# Redesigning a nanobody against a DUF721 protein

Our target was a DUF721 domain-containing protein from a candidate division Zixibacteria bacterium.

Target sequence, possibly a single domain: MAREPEKIGGLIAGYLDKLGFSSRLGKQEAVLHWSEIVGPRIAQETQAVRIDGDTLVVKVTQAAWRQQLSFLKGELLAKLDSKLEKGCIKDIRFI

Starting nanobody, numbered sequentially like the target: QVQLVESGGGVVQTGDSLMLSCTVSGHIAIPPDAGWFRQTPRKQREFVAAIDDEGTTKIYGNSVKGRFTVSRDNAKNMVYLRMNSLKPEDTAVYFCAVEFFGEDSLSNPEDYNYWGQGTQVTVSS

Backbone model:
């Protein structure tokens, strides 16, 4: 029933990682589930727009919030790591 | 890179009032949610009061409801705790804390990322 899915999944995941497929899926979770990841207060002022390489692009409606989120980038990346595959998002660009 | 400094602690008598202040400085462009917590040597850290970023939501621990009032002045980046009708059991080190993510529970200390060093309040019989 519960085979070692990591072993089989690890072989398939390793192949997909080499092609960048698995990392791309993890990154898309940041865009699709931005509101759940950062919570409603931040989500009201922001929109995850796209992934550029390893960078999440986030639109921010107000300049003060853009500045504050820039100060909090390290904490925001840690929050993403806790909810997504660790290390799949390496930077956030605020526009 | 956010720093919090509490002030206003001291030794007072039962029944007295005291106001604590928390100065929030550093990398601040928007006001954070803020909380007050207290610690005695024999008990876990206790939630005292919290106030959201705009000051519209205020919550209090059961042991201080009706006696303590939390407030803020966002123009000065200050958070306050007015403590009335103080009792010996209010004796503790009081800490202010802030967080920017708007977590739903204002009373959970694990949600606060930045903490002050604390100020001692001692209430004599």
């Amino acid at each position: 029933m519960a085979r070692e899915p990591e072993k089989i999944g690890g072989l398939i995941a390793g192949y997909l990682d080499k092609l960048g497929f698995s990392s791309r899926l993890g990154k898309q979770e940041a865009v699709l589930h931005w509101s759940e990841i950062v919570g409603p207060r931040i989500a009201q002022e922001t929109q995850a727009v796209r992934i550029d390489g390893d960078t999440l692009v986030v639109k921010v409606t107000q300049a003060a919030w853009r500045q504050q989120l820039s100060f909090l980038k390290g904490e925001l990346l840690a929050k993403l790591d806790s909810k997504l595959e660790k290390g799949c998002i390496k930077d956030i660009r605020f526009i | 890179q956010v720093q919090l400094v509490e002030s206003g602690g001291g030794v007072v008598q039962t029944g007295d009032s005291l106001m604590l202040s928390c100065t929030v400085s550093g990398h601040i462009a928007i006001p954070p949610d803020a909380g007050w917590f207290r610690q005695t040597p024999r008990k876990q850290r206790e939630f005292v009061a919290a106030i959201d970023d705009e000051g519209t939501t205020k919550i209090y621990g059961n042991s201080v409801k009706g006696r303590f009032t939390v407030s803020r002045d966002n123009a000065k980046n200050m958070v306050y705790l007015r403590m009335n009708s103080l009792k010996p059991e209010d004796t503790a080190v009081y800490f202010c804390a802030v967080e920017f993510f708007g977590e739903d529970s204002l009373s959970n200390p694990e949600d606060y990322n930045y903490w002050g060093q604390g100020t001692q309040v001692t209430v004599s019989s």

All the structures and binding effects you will see were computed, not measured, and may be mistaken.

## Round 1

We began with I28M, and predicted affinity fell. In the nanobody's CDR1 loop, Ile28 only grazed target Gln68 and Phe71, as did methionine. The binder's Gln1 even gained a hydrogen bond to the Phe71 backbone, so the contacts left the decline unexplained.

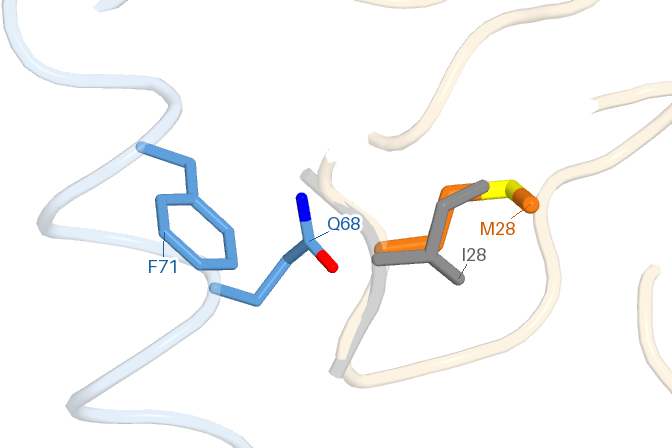
I28M near target Gln68 and Phe71, with the old side chain gray, the new one orange and target residues blue. In every panel, a dashed line is a polar contact in that particular model; only those that persist from model to model count as bonds in the text.

## Round 2

I28W made a much poorer predicted binder. No reliable complex emerged, so we could not read tryptophan's contacts. Perhaps the loop needed compact, branched isoleucine to hold its shape, which would fit the methionine result too.

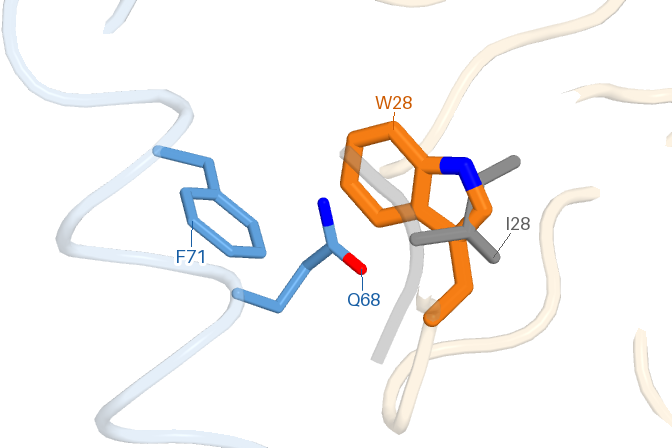
I28W with target Gln68 and Phe71.

## Round 3

Next door, A29D lowered predicted affinity. Ala29 had nestled against target Ala64, Gln67 and Gln68. Aspartate kept the backbone hydrogen bond to Gln68 but lost Ala64, and its charge found no partner on this neutral stretch of helix.

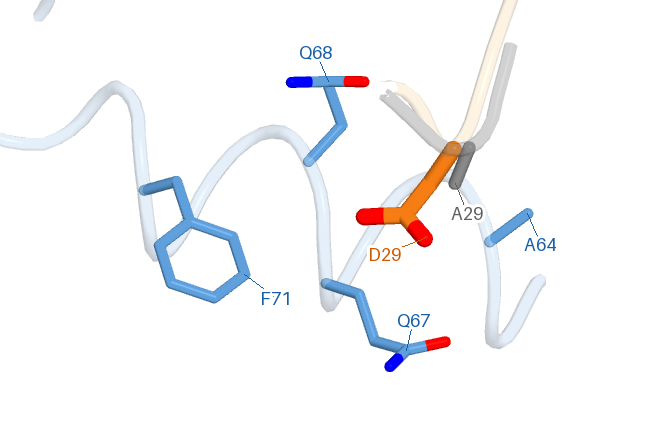
A29D beside target Ala64, Gln67, Gln68 and Phe71.

## Round 4

With P31E+D53P, predicted affinity held about steady. Neither residue at 31 made lasting contact. In CDR2, proline still touched target Arg41 but gave up Asp53's salt bridge to it, while binder Tyr114 stopped packing against target Glu75. Either those losses mattered little or something offset them, and we kept the starting design.

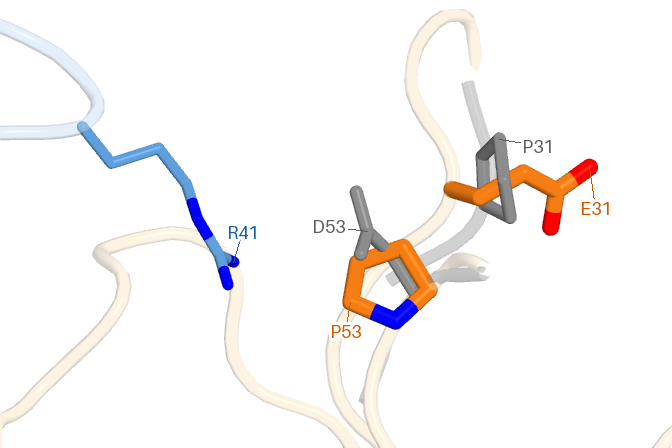
P31E+D53P with target Arg41.

## Round 5

F100Y+N113L, both in CDR3, gave a better predicted binder and became the current lead. Phe100 had rested on target Gln68 and Leu72. Tyrosine, the same ring plus a hydroxyl, kept both, reached Trp65 and hydrogen-bonded to Gln68. Leu113 lay against target Glu75, as asparagine had.

Nearby, binder Phe101 traded target Glu75 for Val38, and binder Ala29 left Ala64. Tyrosine makes a tempting explanation, but we could not divide the credit between the mutations.

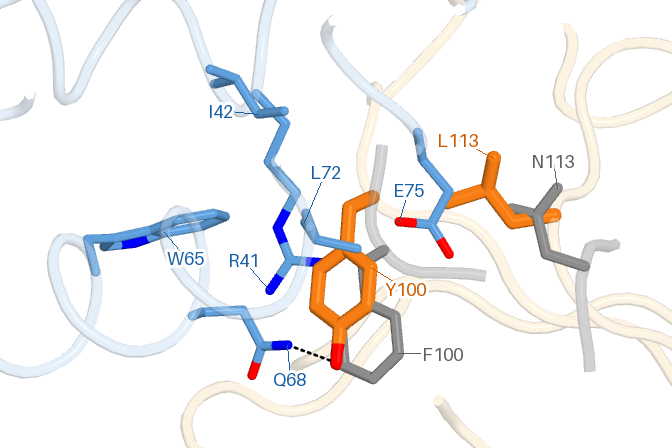
F100Y+N113L among target Trp65, Gln68, Leu72 and Glu75.

## Round 6

A29D, now on the current lead, left predicted affinity essentially unchanged and was not kept. Aspartate retained target Gln67 and the backbone bond to Gln68, though packing against Gln68 disappeared, along with binder Tyr100's hydrogen bond to it. Notice that the cost in round 3 did not recur. It may have depended on the Ala64 contact, which the current lead already lacked.

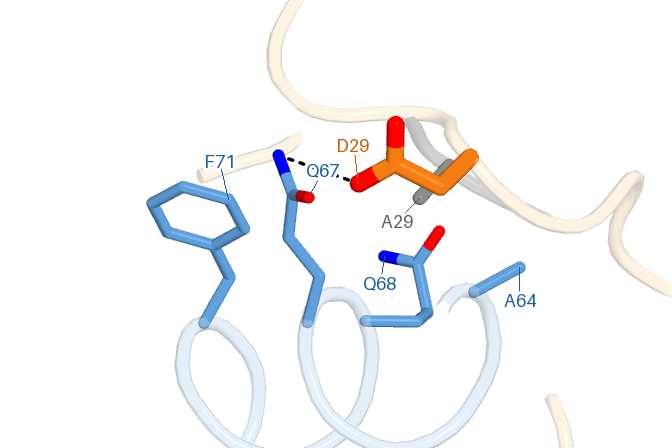
A29D with target Ala64, Gln67, Gln68 and Phe71.

## Round 7

A29R+Y100F was about as good a predicted binder as the current lead, which stayed. Long-armed arginine gave up packing on target Gln68 but reached Ala64 and Phe71 and hydrogen-bonded to Gln67. Phe100 lost target Trp65 and the Gln68 hydrogen bond, while its backbone bonded to Arg41. Gains and losses may have cancelled.

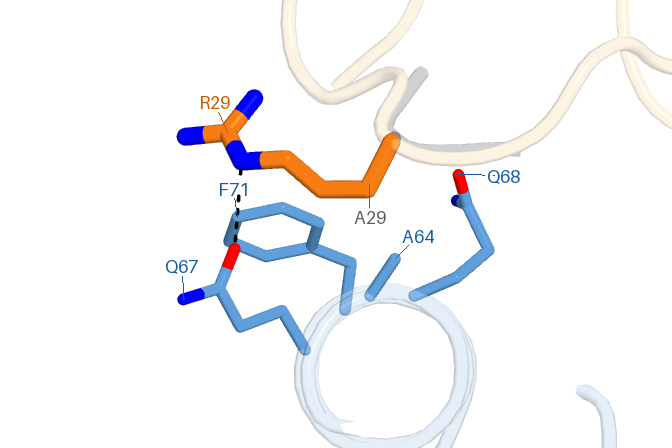
A29R alongside target Ala64, Gln67, Gln68 and Phe71.

## Round 8

Predicted affinity fell sharply with A29N+Y100G, and the nanobody could not be placed with any certainty. Glycine removed the entire ring that had covered target Trp65, Gln68 and Leu72. That was the likelier culprit, since position 29 had accepted quite different side chains, but asparagine was not tested alone.

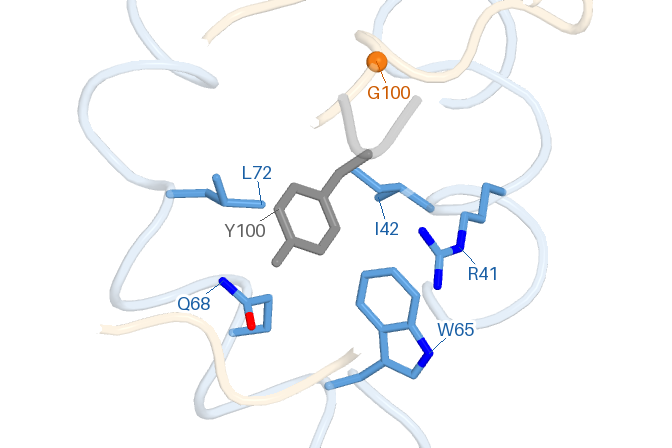
Y100G with target Trp65, Gln68 and Leu72.

## Round 9

I30T produced a far poorer predicted binder. Ile30 had packed against target Ala64, Trp65 and Gln68. Threonine held the first two and the backbone bond to Gln68, but no longer packed against that residue, and binder Pro31 lost its backbone bond to target Arg41. A smaller, polar side chain apparently suited this spot beside the tryptophan badly.

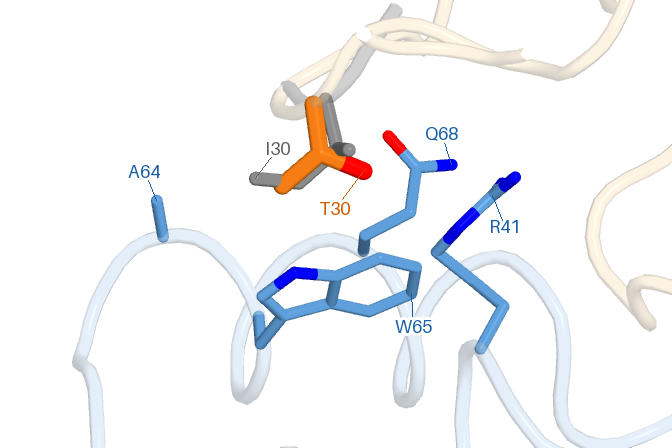
I30T beside target Arg41, Ala64, Trp65 and Gln68.

## Round 10

Under Y100V+F101L, predicted affinity dropped steeply, leaving no trustworthy pose. Binder Tyr100 had covered target Trp65, Gln68 and Leu72, while Phe101 lay against Val38, Ile42 and Lys79. Both replacements were hydrophobic, so greasiness alone seemed insufficient: at least one position probably needed a ring's size or flatness.

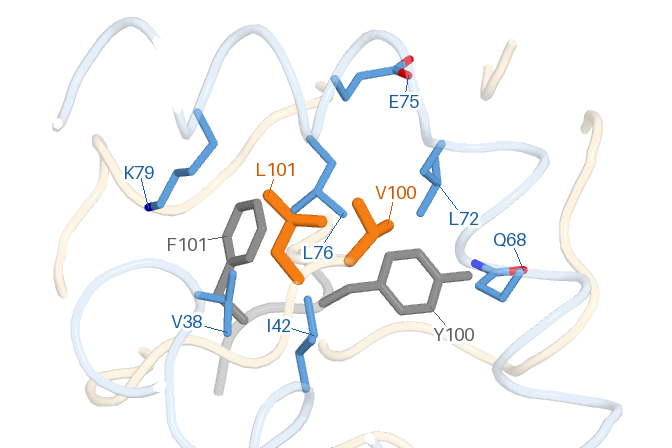
Y100V+F101L with target Val38, Ile42, Gln68, Leu72 and Lys79.

## Round 11

P31E on its own raised predicted affinity, and we carried it forward. Proline and glutamate made the same backbone hydrogen bond to target Arg41, so the contacts did not explain the gain. A more flexible loop, or extra negative charge in the arginine's neighborhood, might have helped. This also hinted that P31E had masked a cost of D53P in round 4, though on a different background.

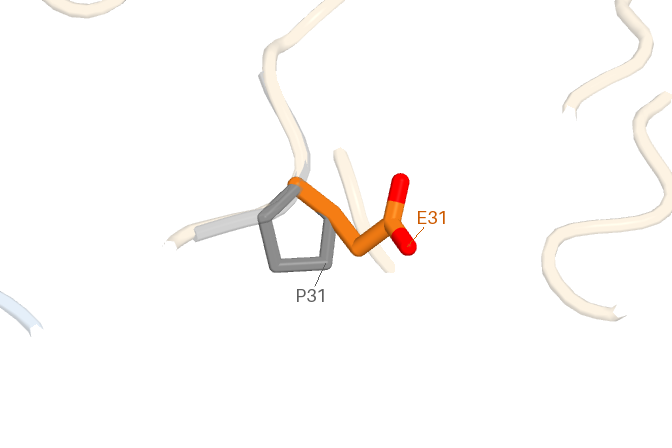
P31E, with no target residue close enough to draw.

## Round 12

H27Y+A29N was a much poorer predicted binder, with no dependable placement on the target. His27 had leaned on target Phe71, and both original residues had made backbone bonds to Gln68. Bulkier tyrosine could have disturbed that arrangement, but asparagine had also been present in round 8, so either mutation could have been responsible.

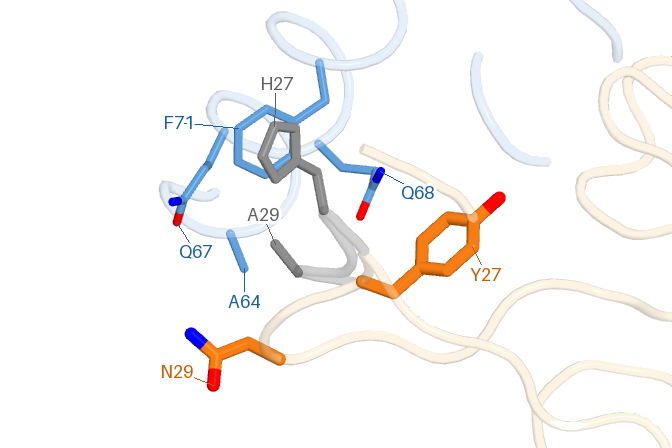
H27Y+A29N with target Ala64, Gln67, Gln68 and Phe71.

## Round 13

Y100F+F101L sent predicted affinity far down. Phe100 again lost target Trp65 and the Gln68 hydrogen bond. Leu101 kept target Ile42 and Lys79 but lost Val38 and its backbone bond to Arg41, though Phe100 now made one. Binder Tyr114 also let go of target Glu75, and a new salt bridge from binder Glu103 to Lys79 did not rescue the design. Since earlier designs had tolerated Phe100, suspicion fell on leucine.

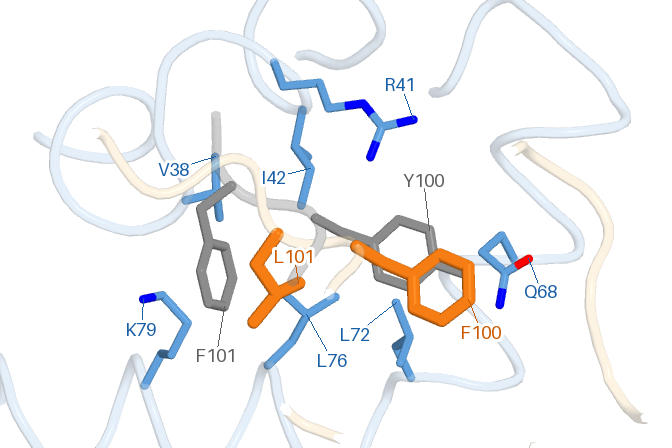
Y100F+F101L among target Val38, Arg41, Ile42, Gln68 and Lys79.

## Round 14

Y114Q, further along CDR3, made a markedly poorer predicted binder. Tyr114 had packed against target Leu72 and Glu75 and hydrogen-bonded to the glutamate. Glutamine merely brushed Leu72, and CDR1's contacts shifted as well. Glutamine can donate hydrogen bonds too, but it probably lacked the reach and broad face that let tyrosine do both jobs.

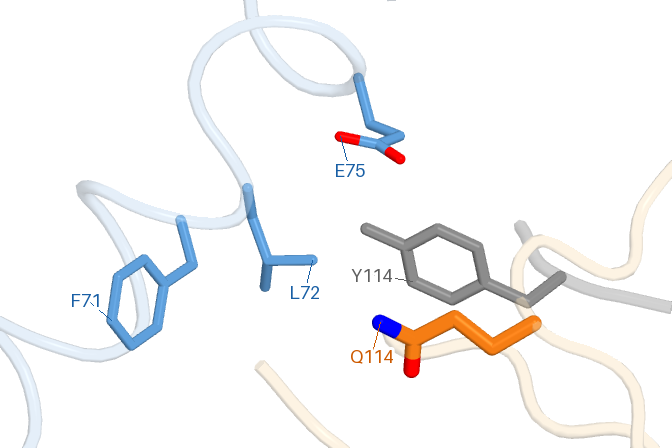
Y114Q near target Phe71, Leu72 and Glu75.

## Round 15

Predicted affinity rose with A29V+K58T, our new current lead. Valine kept target Gln67 and the backbone bond to Gln68, exchanging its Gln68 packing for Ala64 and Phe71, both natural partners for a nonpolar side chain. Binder Tyr100 gained target Ile42, and binder Asp111 formed a salt bridge with target Lys79. Position 58, in CDR2, had no lasting contact before or after, but an indirect contribution remained possible.

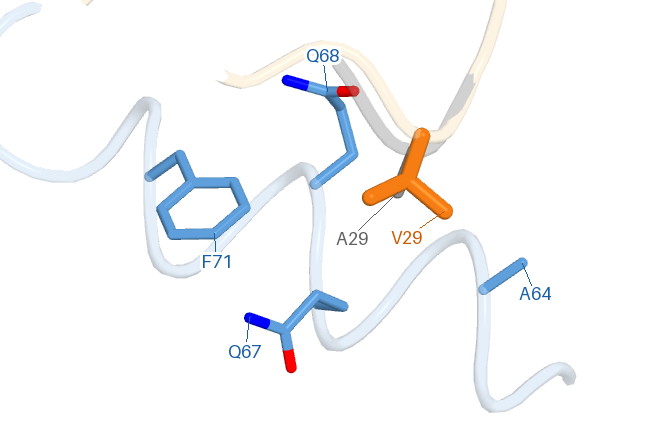
A29V beside target Ala64, Gln67, Gln68 and Phe71.

## Round 16

F101L alone gave a far poorer predicted binder and no credible complex. This isolated the mutation shared by rounds 10 and 13. Leucine presumably could not replace the ring spanning target Val38, Ile42 and Lys79.

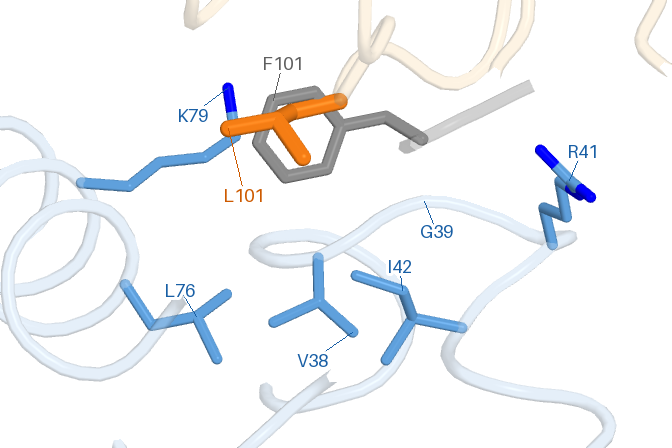
F101L with target Val38, Arg41, Ile42 and Lys79.

## Round 17

With P32Q+Y100H, predicted affinity plunged and the binding pose was uncertain. Pro32 had only skimmed target Arg41, but its rigidity may have shaped CDR1. Histidine offered a smaller, more polar ring where tyrosine had met target Ile42, Trp65, Gln68 and Leu72. We could not separate the two effects.

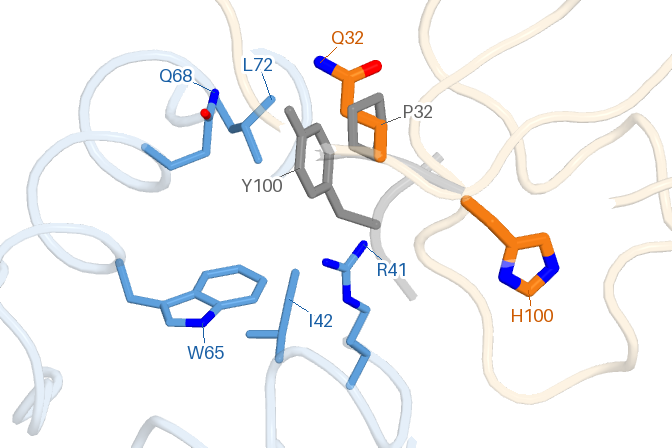
P32Q+Y100H with target Arg41, Ile42, Trp65, Gln68 and Leu72.

## Round 18

F101N also left a much poorer predicted binder. Asparagine kept target Val38 and the backbone bond to Arg41, touched Gly39 and hydrogen-bonded to Lys79. But packing against Ile42 and Lys79 vanished, as did binder Asp111's salt bridge. A new hydrogen bond seemed poor payment for the lost hydrophobic surface.

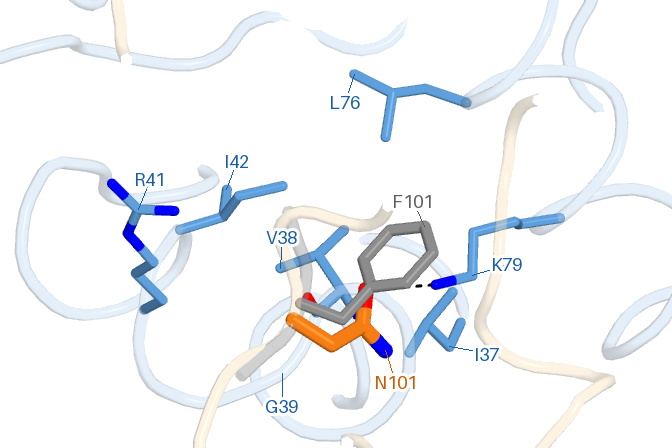
F101N among target Val38, Gly39, Arg41, Ile42 and Lys79.

## Round 19

F101V+E103L brought a large fall in predicted affinity. Valine preserved the backbone bond to target Arg41 but none of phenylalanine's packing. Glu103 had only grazed target Pro40, and leucine found no stable contact. The other substitutions at 101 pointed toward the missing ring, though E103L may have contributed.

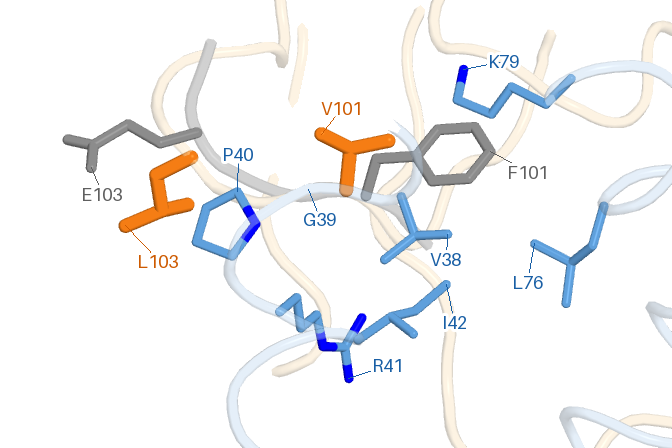
F101V+E103L with target Val38, Pro40, Arg41, Ile42 and Lys79.

## What this target wants

The best design came from round 15 and carried A29V+P31E+K58T+F100Y+N113L. It was a far better predicted binder than the start, with a confidently modelled interface.

Final sequence: QVQLVESGGGVVQTGDSLMLSCTVSGHIVIEPDAGWFRQTPRKQREFVAAIDDEGTTTIYGNSVKGRFTVSRDNAKNMVYLRMNSLKPEDTAVYFCAVEYFGEDSLSNPEDYLYWGQGTQVTVSS

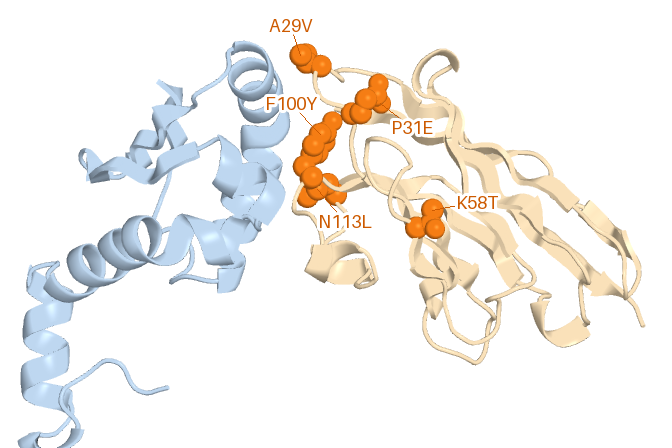
The final complex, with the target pale blue, the binder pale orange and the mutated side chains as orange spheres.

So what should you take away? The predictions favored three aromatic residues in the binder's CDR3. Phe101 covered target Val38, Ile42 and Lys79. Tyr100 met target Ile42, Trp65, Gln68 and Leu72, although phenylalanine was tolerated there. Tyr114 packed against target Leu72 and hydrogen-bonded to Glu75, which binder Leu113 also touched.

In CDR1, they favored isoleucine at 28 and 30 and glutamate at 31. Position 29 was more forgiving, with valine in the best design. The backbones of binder residues 27, 29 and 30 held target Gln68. Binder Asp33 and Asp53 paired with target Arg41, and Asp111 with Lys79, though none of these acids was tested alone.

Above all, the predictions argued against shrinking the CDR3 rings or putting polar threonine at 30. On this target they favored broad hydrophobic packing, with hydrogen bonds and salt bridges in support.